Side-chain changes in an antibody Fv against an AlpA family protein

The target is an AlpA family phage regulatory protein from Arcobacteraceae.

Target sequence: MSDTLLKKPDILKILKIGRNKLYDIINSGDFIKPVRLPNTQIDLYSNNELQDWIQKQKEVRNKTPSFMSPNSQKREN

Starting Fv, with VH and VL each numbered sequentially: VH: QVQLVQSGAEVKKPGSSVKVSCKASGYIFFNQSFHWVRQAPGQGLEWIGYIDLDIEQMEYNQNFKDKATITADESTNTAYMELSSLRSEDTAFYFCARAYFILDYWGQGTTVTVSS VL: DIQLTQSPSSLSASVGDRVTMSCKSSQSLYDSSNGKDRLAWYQQKPGKAPKLLIYWADKLESGVPSRFSGSGSGTDFTLTISSLQPEDIATYYCHQYYYKYTFGGGTKLEIK

In silico complex, binder last:
């Protein structure tokens, strides 16, 4: 019930990324799916789903040794 | 199919302005931008700028910042380019194009002729 | 900003020849965020709008004959036509979409 729909400019501000990066993330298939309202061609995004996606990125970071001592880790792609 | 239809040829006097339109029709994808490209007689392609209504950004080639103004009307799916303070060297063929990340749909072009 | 230099400016070849042309960028077009070079090749015939041939430096656009291919990375890129056909008479432009969408000066291809 407390969800809001975001436009792409909002996502750029929230994630602190530029145009190219946002389009790359969307096209990778690893980003949240858009919500399309009736009679519109505008892609909107759930803020709750965006926050869940951000949380998933934090979980990937926490499982990756690259966020530990540089001498004790290997970077994963 | 996506089609870009541009306004007709223009003949203008030096010092005046011109506004060229580009209407997109057919199947339309979001995450797209409208670009303008110039080609002077016998010359190469020169990118002017774009407007991306979806992310609400526009960018210009430095050489055109004081020459061109790009706008769009989302409700009619039409982009516009206005050229100000026309000079004879502005005589050229002007294309609009749509891009997601690459210019894959092009308008037919509009000839702008600046002569006294 | 990003300048693209194409060479040669004109090229003459016979039907069936293998043709190559070069595009050099003033700065790297490699985008580390997706692992791809933001460079495209266009074909333009007189009086017509440009037609997309190659994107991401080496990806062939749908409907483009397989005799066209792109290669290179970073700052140096090549367009190749493996067996030149009469309909390939055109001017070829490289185009970068890393920042501010500039074009190269073009390579004019003629048939001997």
């Amino acid at each position: 019930m407390s969800d809001t729909l975001l436009k792409k400019p909002d996502i750029l501000k929230i994630l602190k990324i530029g145009r190219n990066k946002l389009y790359d993330i969307i096209n990778s298939g690893d980003f949240i799916k858009p919500v399309r309202l009736p009679n519109t061609q505008i892609d909107l995004y759930s803020n709750n789903e965006l926050q869940d996606w951000i949380q998933k990125q934090k979980e990937v970071r926490n499982k990756t040794p690259s966020f530990m001592s540089p001498n004790s880790q290997k970077r994963e792609n | 199919q996506v089609q870009l239809v541009q306004s007709g040829a223009e003949v203008k006097k030096p010092g005046s302005s011109v506004k060229v339109s580009c209407k997109a029709s057919g199947y339309i994808f979001f995450n797209q931008s409208f670009h303008w490209v110039r080609q002077a007689p016998g010359q190469g392609l020169e990118w002017i700028g774009y407007i991306d209504l979806d992310i609400e950004q526009m960018e210009y080639n430095q050489n055109f910042k004081d020459k061109a103004t790009i706008t769009a009307d989302e409700s009619t799916n039409t982009a516009y380019m206005e050229l100000s303070s026309l000079r004879s060297e502005d005589t050229a063929f002007y294309f609009c194009a749509r891009a997601y990340f690459i210019l894959d749909y092009w308008g037919q072009g509009t000839t702008v002729t600046v002569s006294s | 900003d990003i300048q693209l230099t194409q060479s040669p400016s004109s090229l003459s070849a016979s039907v069936g020849d293998r043709v190559t042309m070069s595009c050099k960028s003033s700065q790297s077009l490699y985008d580390s965020s997706n692992g791809k070079d933001r460079l495209a090749w266009y074909q333009q015939k007189p009086g017509k709008a440009p037609k997309l041939l190659i994107y991401w430096a080496d990806k062939l656009e749908s409907g483009v004959p397989s005799r066209f291919s792109g290669s290179g990375s970073g700052t140096d890129f090549t367009l190749t036509i493996s067996s030149l056909q009469p309909e390939d008479i055109a001017t070829y432009y490289c185009h970068q979409y890393y920042y501010k969408y500039t074009f190269g000066g073009g390579t004019k291809l003629e048939i001997k």

All structures and binding outcomes here are computed predictions, not measurements.

The first mutant combines VL S33→K and N34→Q. The serine rests against target K21, and the asparagine hydrogen-bonds to target D24. This mutant is predicted to be a worse binder than the starting Fv, which remains the working design. It has no reliable placement on the target, so repulsion between the two lysines is only a possible explanation.

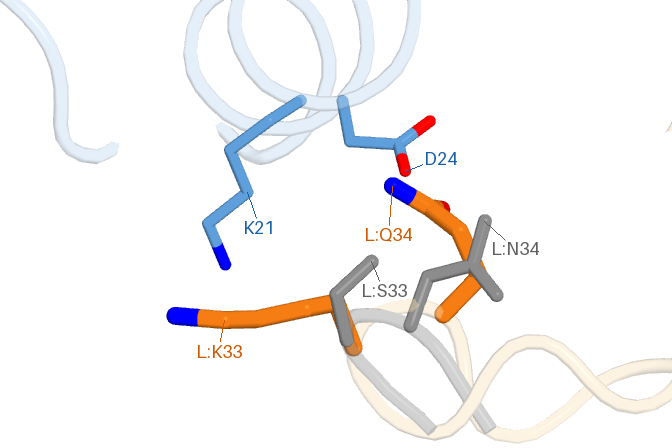
VL S33→K and N34→Q are overlaid on the earlier pose near target K21 and D24, with old side chains gray, new ones orange and target residues blue. Here and below, any dashes link polar atoms that lie close in one sampled model; the text counts only contacts that most of the models share.

VH D54→Q replaces an aspartate that forms a salt bridge with target K8. The modelled hold on the target is stronger, and this becomes the working design. Glutamine still touches target K8, adds packing with I42, and hydrogen-bonds to the backbone of Q41 and D43. VH E74 also gains bonds to that loop. A longer, neutral side chain that can donate hydrogen bonds seems worth more here than the salt bridge.

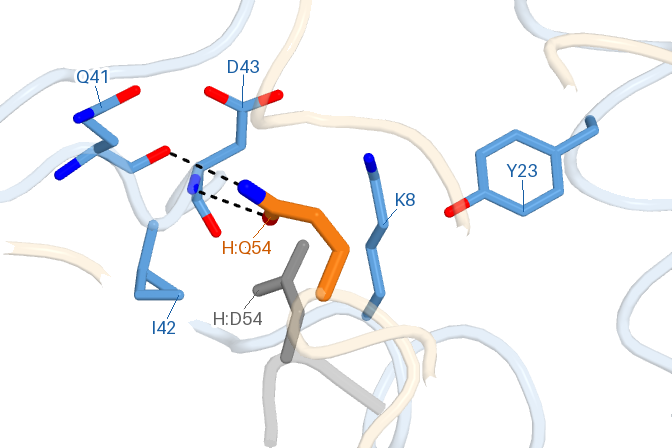
VH D54→Q is shown with target K8, Y23, Q41, I42 and D43.

Next come VH D52→K and L53→F. The aspartate pairs with target R19 and hydrogen-bonds to Y23, while the leucine grazes target I42. The changes severely compromise predicted affinity and are dropped. No dependable pose emerges, but a lysine facing arginine plausibly turns attraction into repulsion.

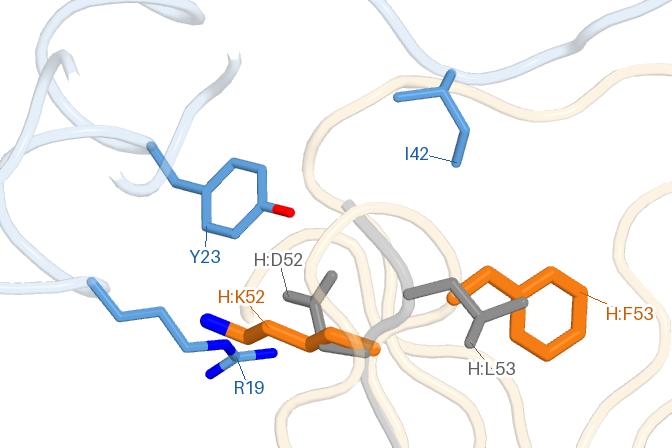
VH D52→K and L53→F are overlaid on the earlier pose near target R19, Y23 and I42.

VH S33→E is paired with VL R38→K. The serine hydrogen-bonds to target R19, and the arginine lies against target N20 and salt-bridges to D24. The mutant is predicted to bind far worse than the working design. Its contacts are uncertain. Both new charges look suitable, so side-chain size or geometry may be the problem.

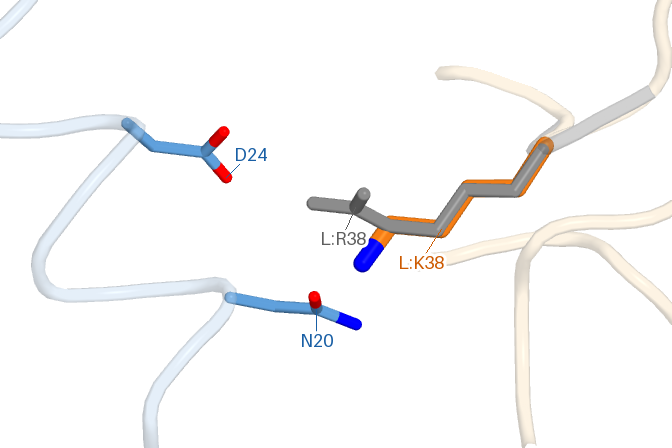
VL R38→K is overlaid on the earlier pose near target N20 and D24.

VH S33→R alters only that serine, the partner of target R19. The computed hold is much weaker. The complex cannot be placed with confidence, though a bulky cation would likely crowd and repel the target's arginine. Both replacements tried here are consistent with a need for something small.

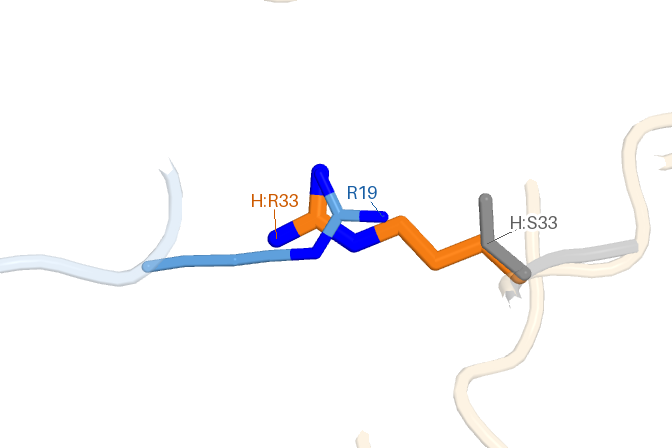
VH S33→R is overlaid on the earlier pose near target R19.

VL Y101→A removes a ring that only brushes target R19 in the working design. The change sharply reduces predicted affinity and leaves no trustworthy pose. So light a contact does not explain the loss; the ring may support the surrounding loops.

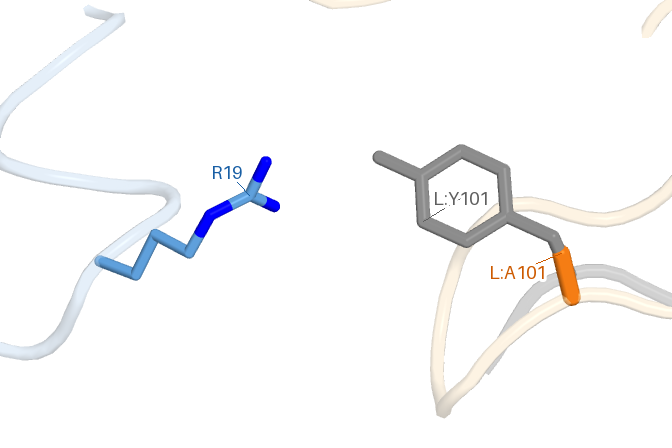
VL Y101→A is overlaid on the earlier pose near target R19.

VH E56→D and VL R38→N shorten two side chains. The glutamate pairs with target K7 and touches P9, while the arginine pairs with target D24 and touches N20. This is a far worse predicted binder than the working design. Its binding geometry is unresolved, but either salt bridge may be lost, one for lack of reach and the other for lack of charge.

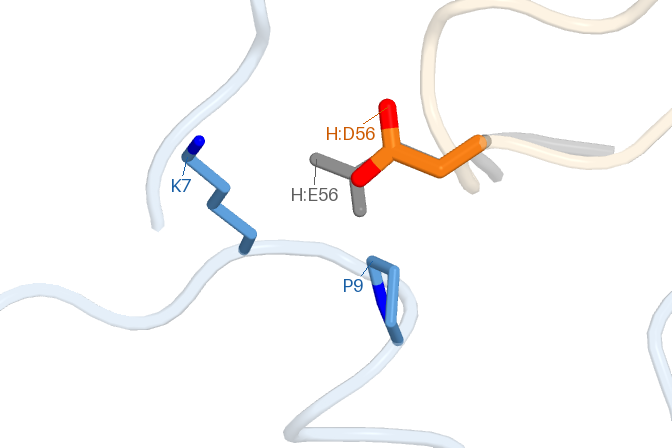
VH E56→D is shown with target K7 and P9.

VH F30→K replaces a ring lying against target Q41. The modelled hold is much weaker, with no settled pose. A flexible, charged chain probably cannot supply the broad packing surface of phenylalanine.

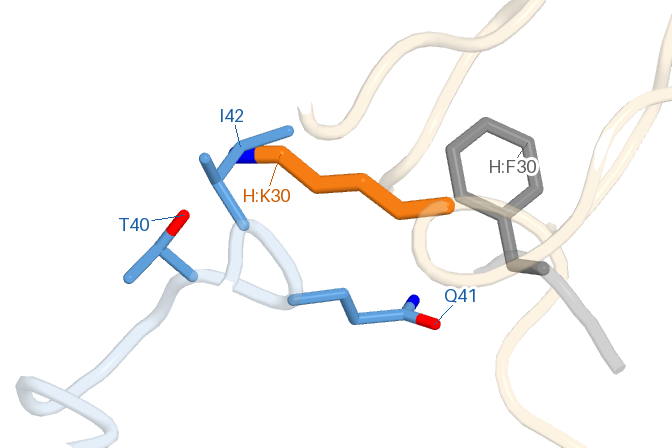
VH F30→K is overlaid on the earlier pose near target T40, Q41 and I42.

VH Y100→S shrinks a tyrosine that both packs against and hydrogen-bonds to target N27. The change compromises predicted affinity. The new contacts are uncertain, but serine's hydroxyl presumably falls short of the target helix.

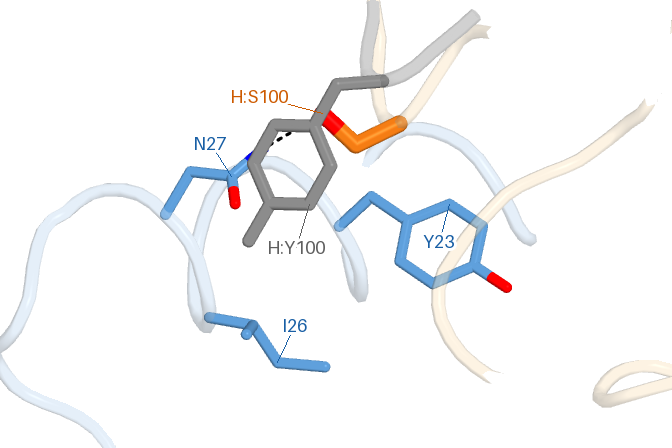
VH Y100→S is shown with target Y23, I26 and N27.

VH N31→E comes with VH I55→M. The asparagine skims target K8, Y23, R36, Q41 and D43, and the isoleucine nestles among target K8, L12, R19 and Y23. The mutant is predicted to be a far better binder and becomes the working design. Glutamate forms a salt bridge with target R36, while methionine keeps the old contacts and also reaches target L22. VH I28 and F29 engage target Q41, although a few contacts elsewhere lapse. Charge pairing and deeper packing may both contribute.

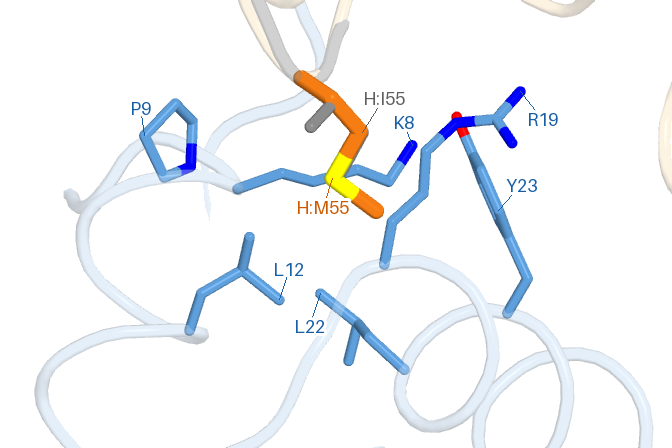
VH I55→M is shown with target K8, L12, R19, L22 and Y23.

VH M55→L exchanges the methionine in that pocket, which extends to target L22. The computed hold is weaker, so methionine stays. Like isoleucine, leucine touches target K8, L12, R19 and Y23 but misses L22, suggesting that the pocket prefers a long, unbranched side chain.

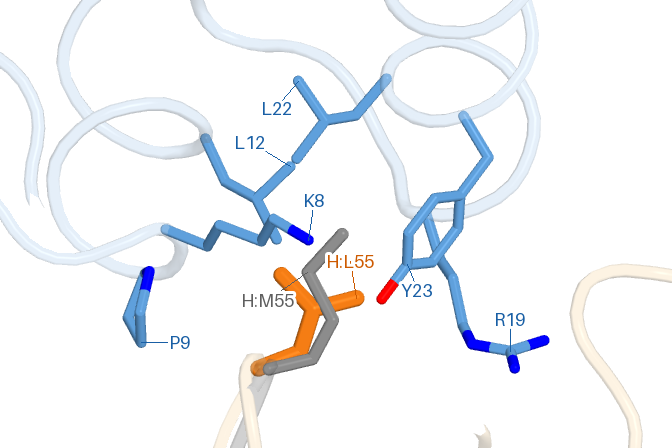
VH M55→L is shown with target K8, L12, R19, L22 and Y23.

VH F30→T and Q54→D alter two residues facing the same target loop. The phenylalanine covers target Q41 and I42, and the glutamine bonds to the backbone of target Q41 and D43. The pair greatly compromises predicted affinity. Threonine still contacts both partners. Aspartate recovers the salt bridge to target K8, but loses the backbone bonds and, along with VH E31, sits near target D43. That cluster of negative charges may be costly.

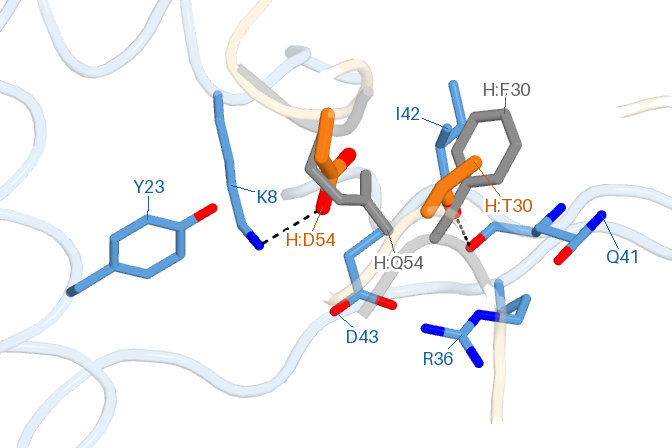
VH F30→T and Q54→D are shown with target K8, Q41, I42 and D43.

VL Y99→S replaces a tyrosine with no consistent target contact. The mutant is predicted to bind about as well as the working design, which is retained. Serine makes no lasting contact either, so this side chain appears to matter little to the interface.

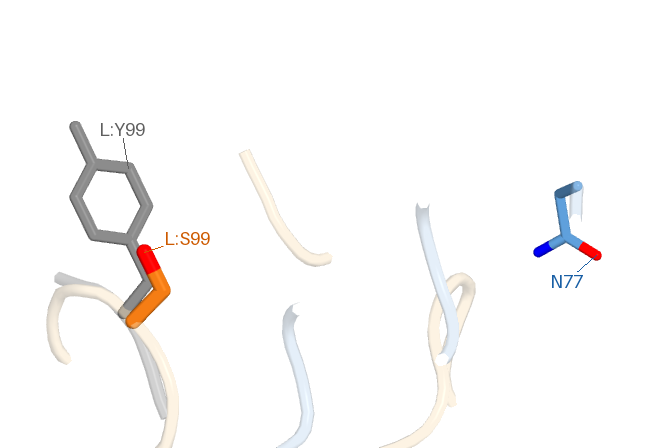
VL Y99→S is shown with target N77.

VH I28→L accompanies VL S33→I. The VH isoleucine leans on target R36 and Q41, and the VL serine on target K21. The modelled hold is weaker. The new VL isoleucine preserves its contact, but the leucine only grazes its partners, and VH F101 loses target N27. Looser packing by VH is a plausible cause.

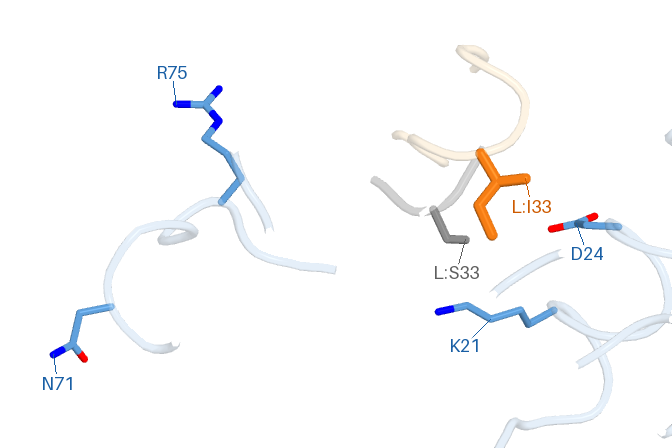
VL S33→I is shown with target K21, D24, N71 and R75.

VH I28→T and Q54→D replace the isoleucine against target R36 and Q41 and the glutamine bonded to the target's loop backbone. The changes lower predicted affinity. Threonine scarcely reaches target Q41, aspartate returns to target K8, and VH F29 and F30 lose their backbone bonds to target Q41. Either change could be loosening the grip on this loop.

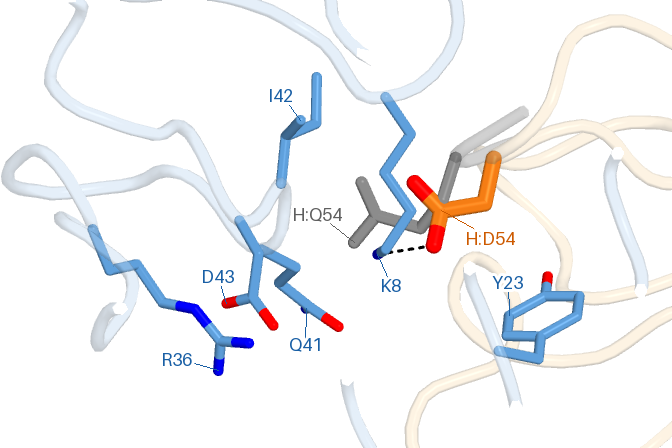
VH Q54→D is shown with target K8, R36, Q41, I42 and D43.

VH Q32→R changes a glutamine that has no regular contact with the target. The mutant is a better predicted binder and becomes the working design. Arginine makes no regular contact either, and VH I28 loses its packing with target R36, so the contacts do not explain the gain.

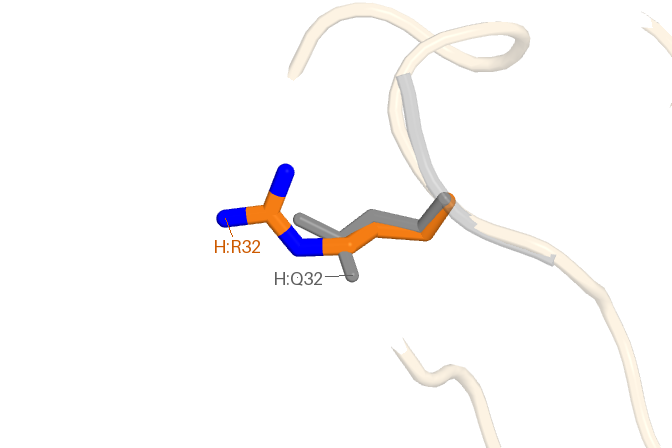
VH Q32→R is shown with no target residue close enough to draw.

VH F29→Y and F30→K alter neighbors whose backbones bond to target Q41, with the second ring also covering target Q41 and I42. The computed hold is much weaker, and no reliable pose results. Lysine at VH 30 was damaging alone earlier, which makes it the likelier cause.

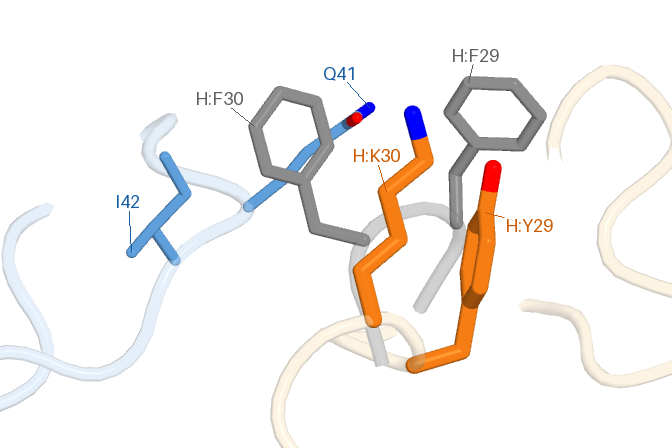
VH F29→Y and F30→K are overlaid on the earlier pose near target Q41 and I42.

VH F101→E replaces a ring resting on target Y23 and N27. The change severely compromises predicted affinity. Glutamate still touches target Y23 and hydrogen-bonds to N27, but it lies close to D24. Repulsion and the loss of aromatic surface probably outweigh the new bond.

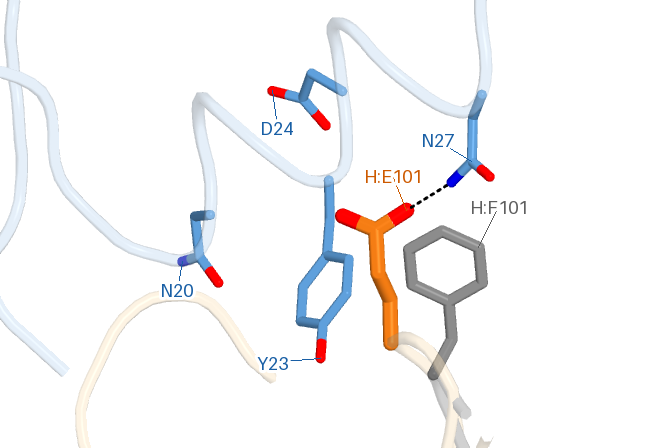
VH F101→E is shown with target N20, Y23, D24 and N27.

The best design overall carries VH N31→E, Q32→R, D54→Q and I55→M. It is predicted to bind far better than the starting Fv, with moderate confidence in the modelled interface.

Final sequence: VH: QVQLVQSGAEVKKPGSSVKVSCKASGYIFFERSFHWVRQAPGQGLEWIGYIDLQMEQMEYNQNFKDKATITADESTNTAYMELSSLRSEDTAFYFCARAYFILDYWGQGTTVTVSS VL: DIQLTQSPSSLSASVGDRVTMSCKSSQSLYDSSNGKDRLAWYQQKPGKAPKLLIYWADKLESGVPSRFSGSGSGTDFTLTISSLQPEDIATYYCHQYYYKYTFGGGTKLEIK

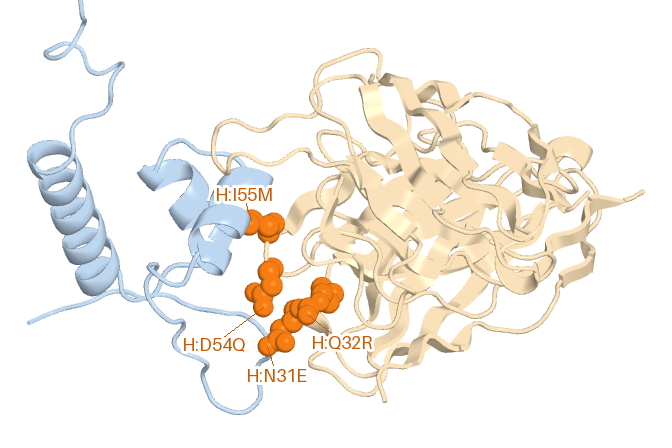
The final complex has the target in pale blue and the binder in pale orange, with side chains that differ from the start as orange spheres.

The predictions favor a binder that grips both the target's Q41–D43 loop and its helices. At the loop, they favor glutamine at VH 54 for backbone hydrogen bonds, with phenylalanine at VH 30 and probably isoleucine at VH 28 for packing. Glutamate at VH 31 complements target R36, though its benefit is never isolated. At the helices, they favor methionine at VH 55 reaching target L22, and aromatic rings at VH 100 and 101 near target Y23 and N27. Arginine at VH 32 and tyrosine at VL 101 are preferred for less clear reasons.

Target R19 appears best served by a small polar residue at VH 33 and an acid at VH 52. Evidence from paired changes also supports keeping VH E56 opposite target K7 and VL R38 opposite target D24. The predictions argue against positive charge beside target R19, added negative charge beside target D24 or D43, and swapping the interface's aromatic rings for small or charged side chains.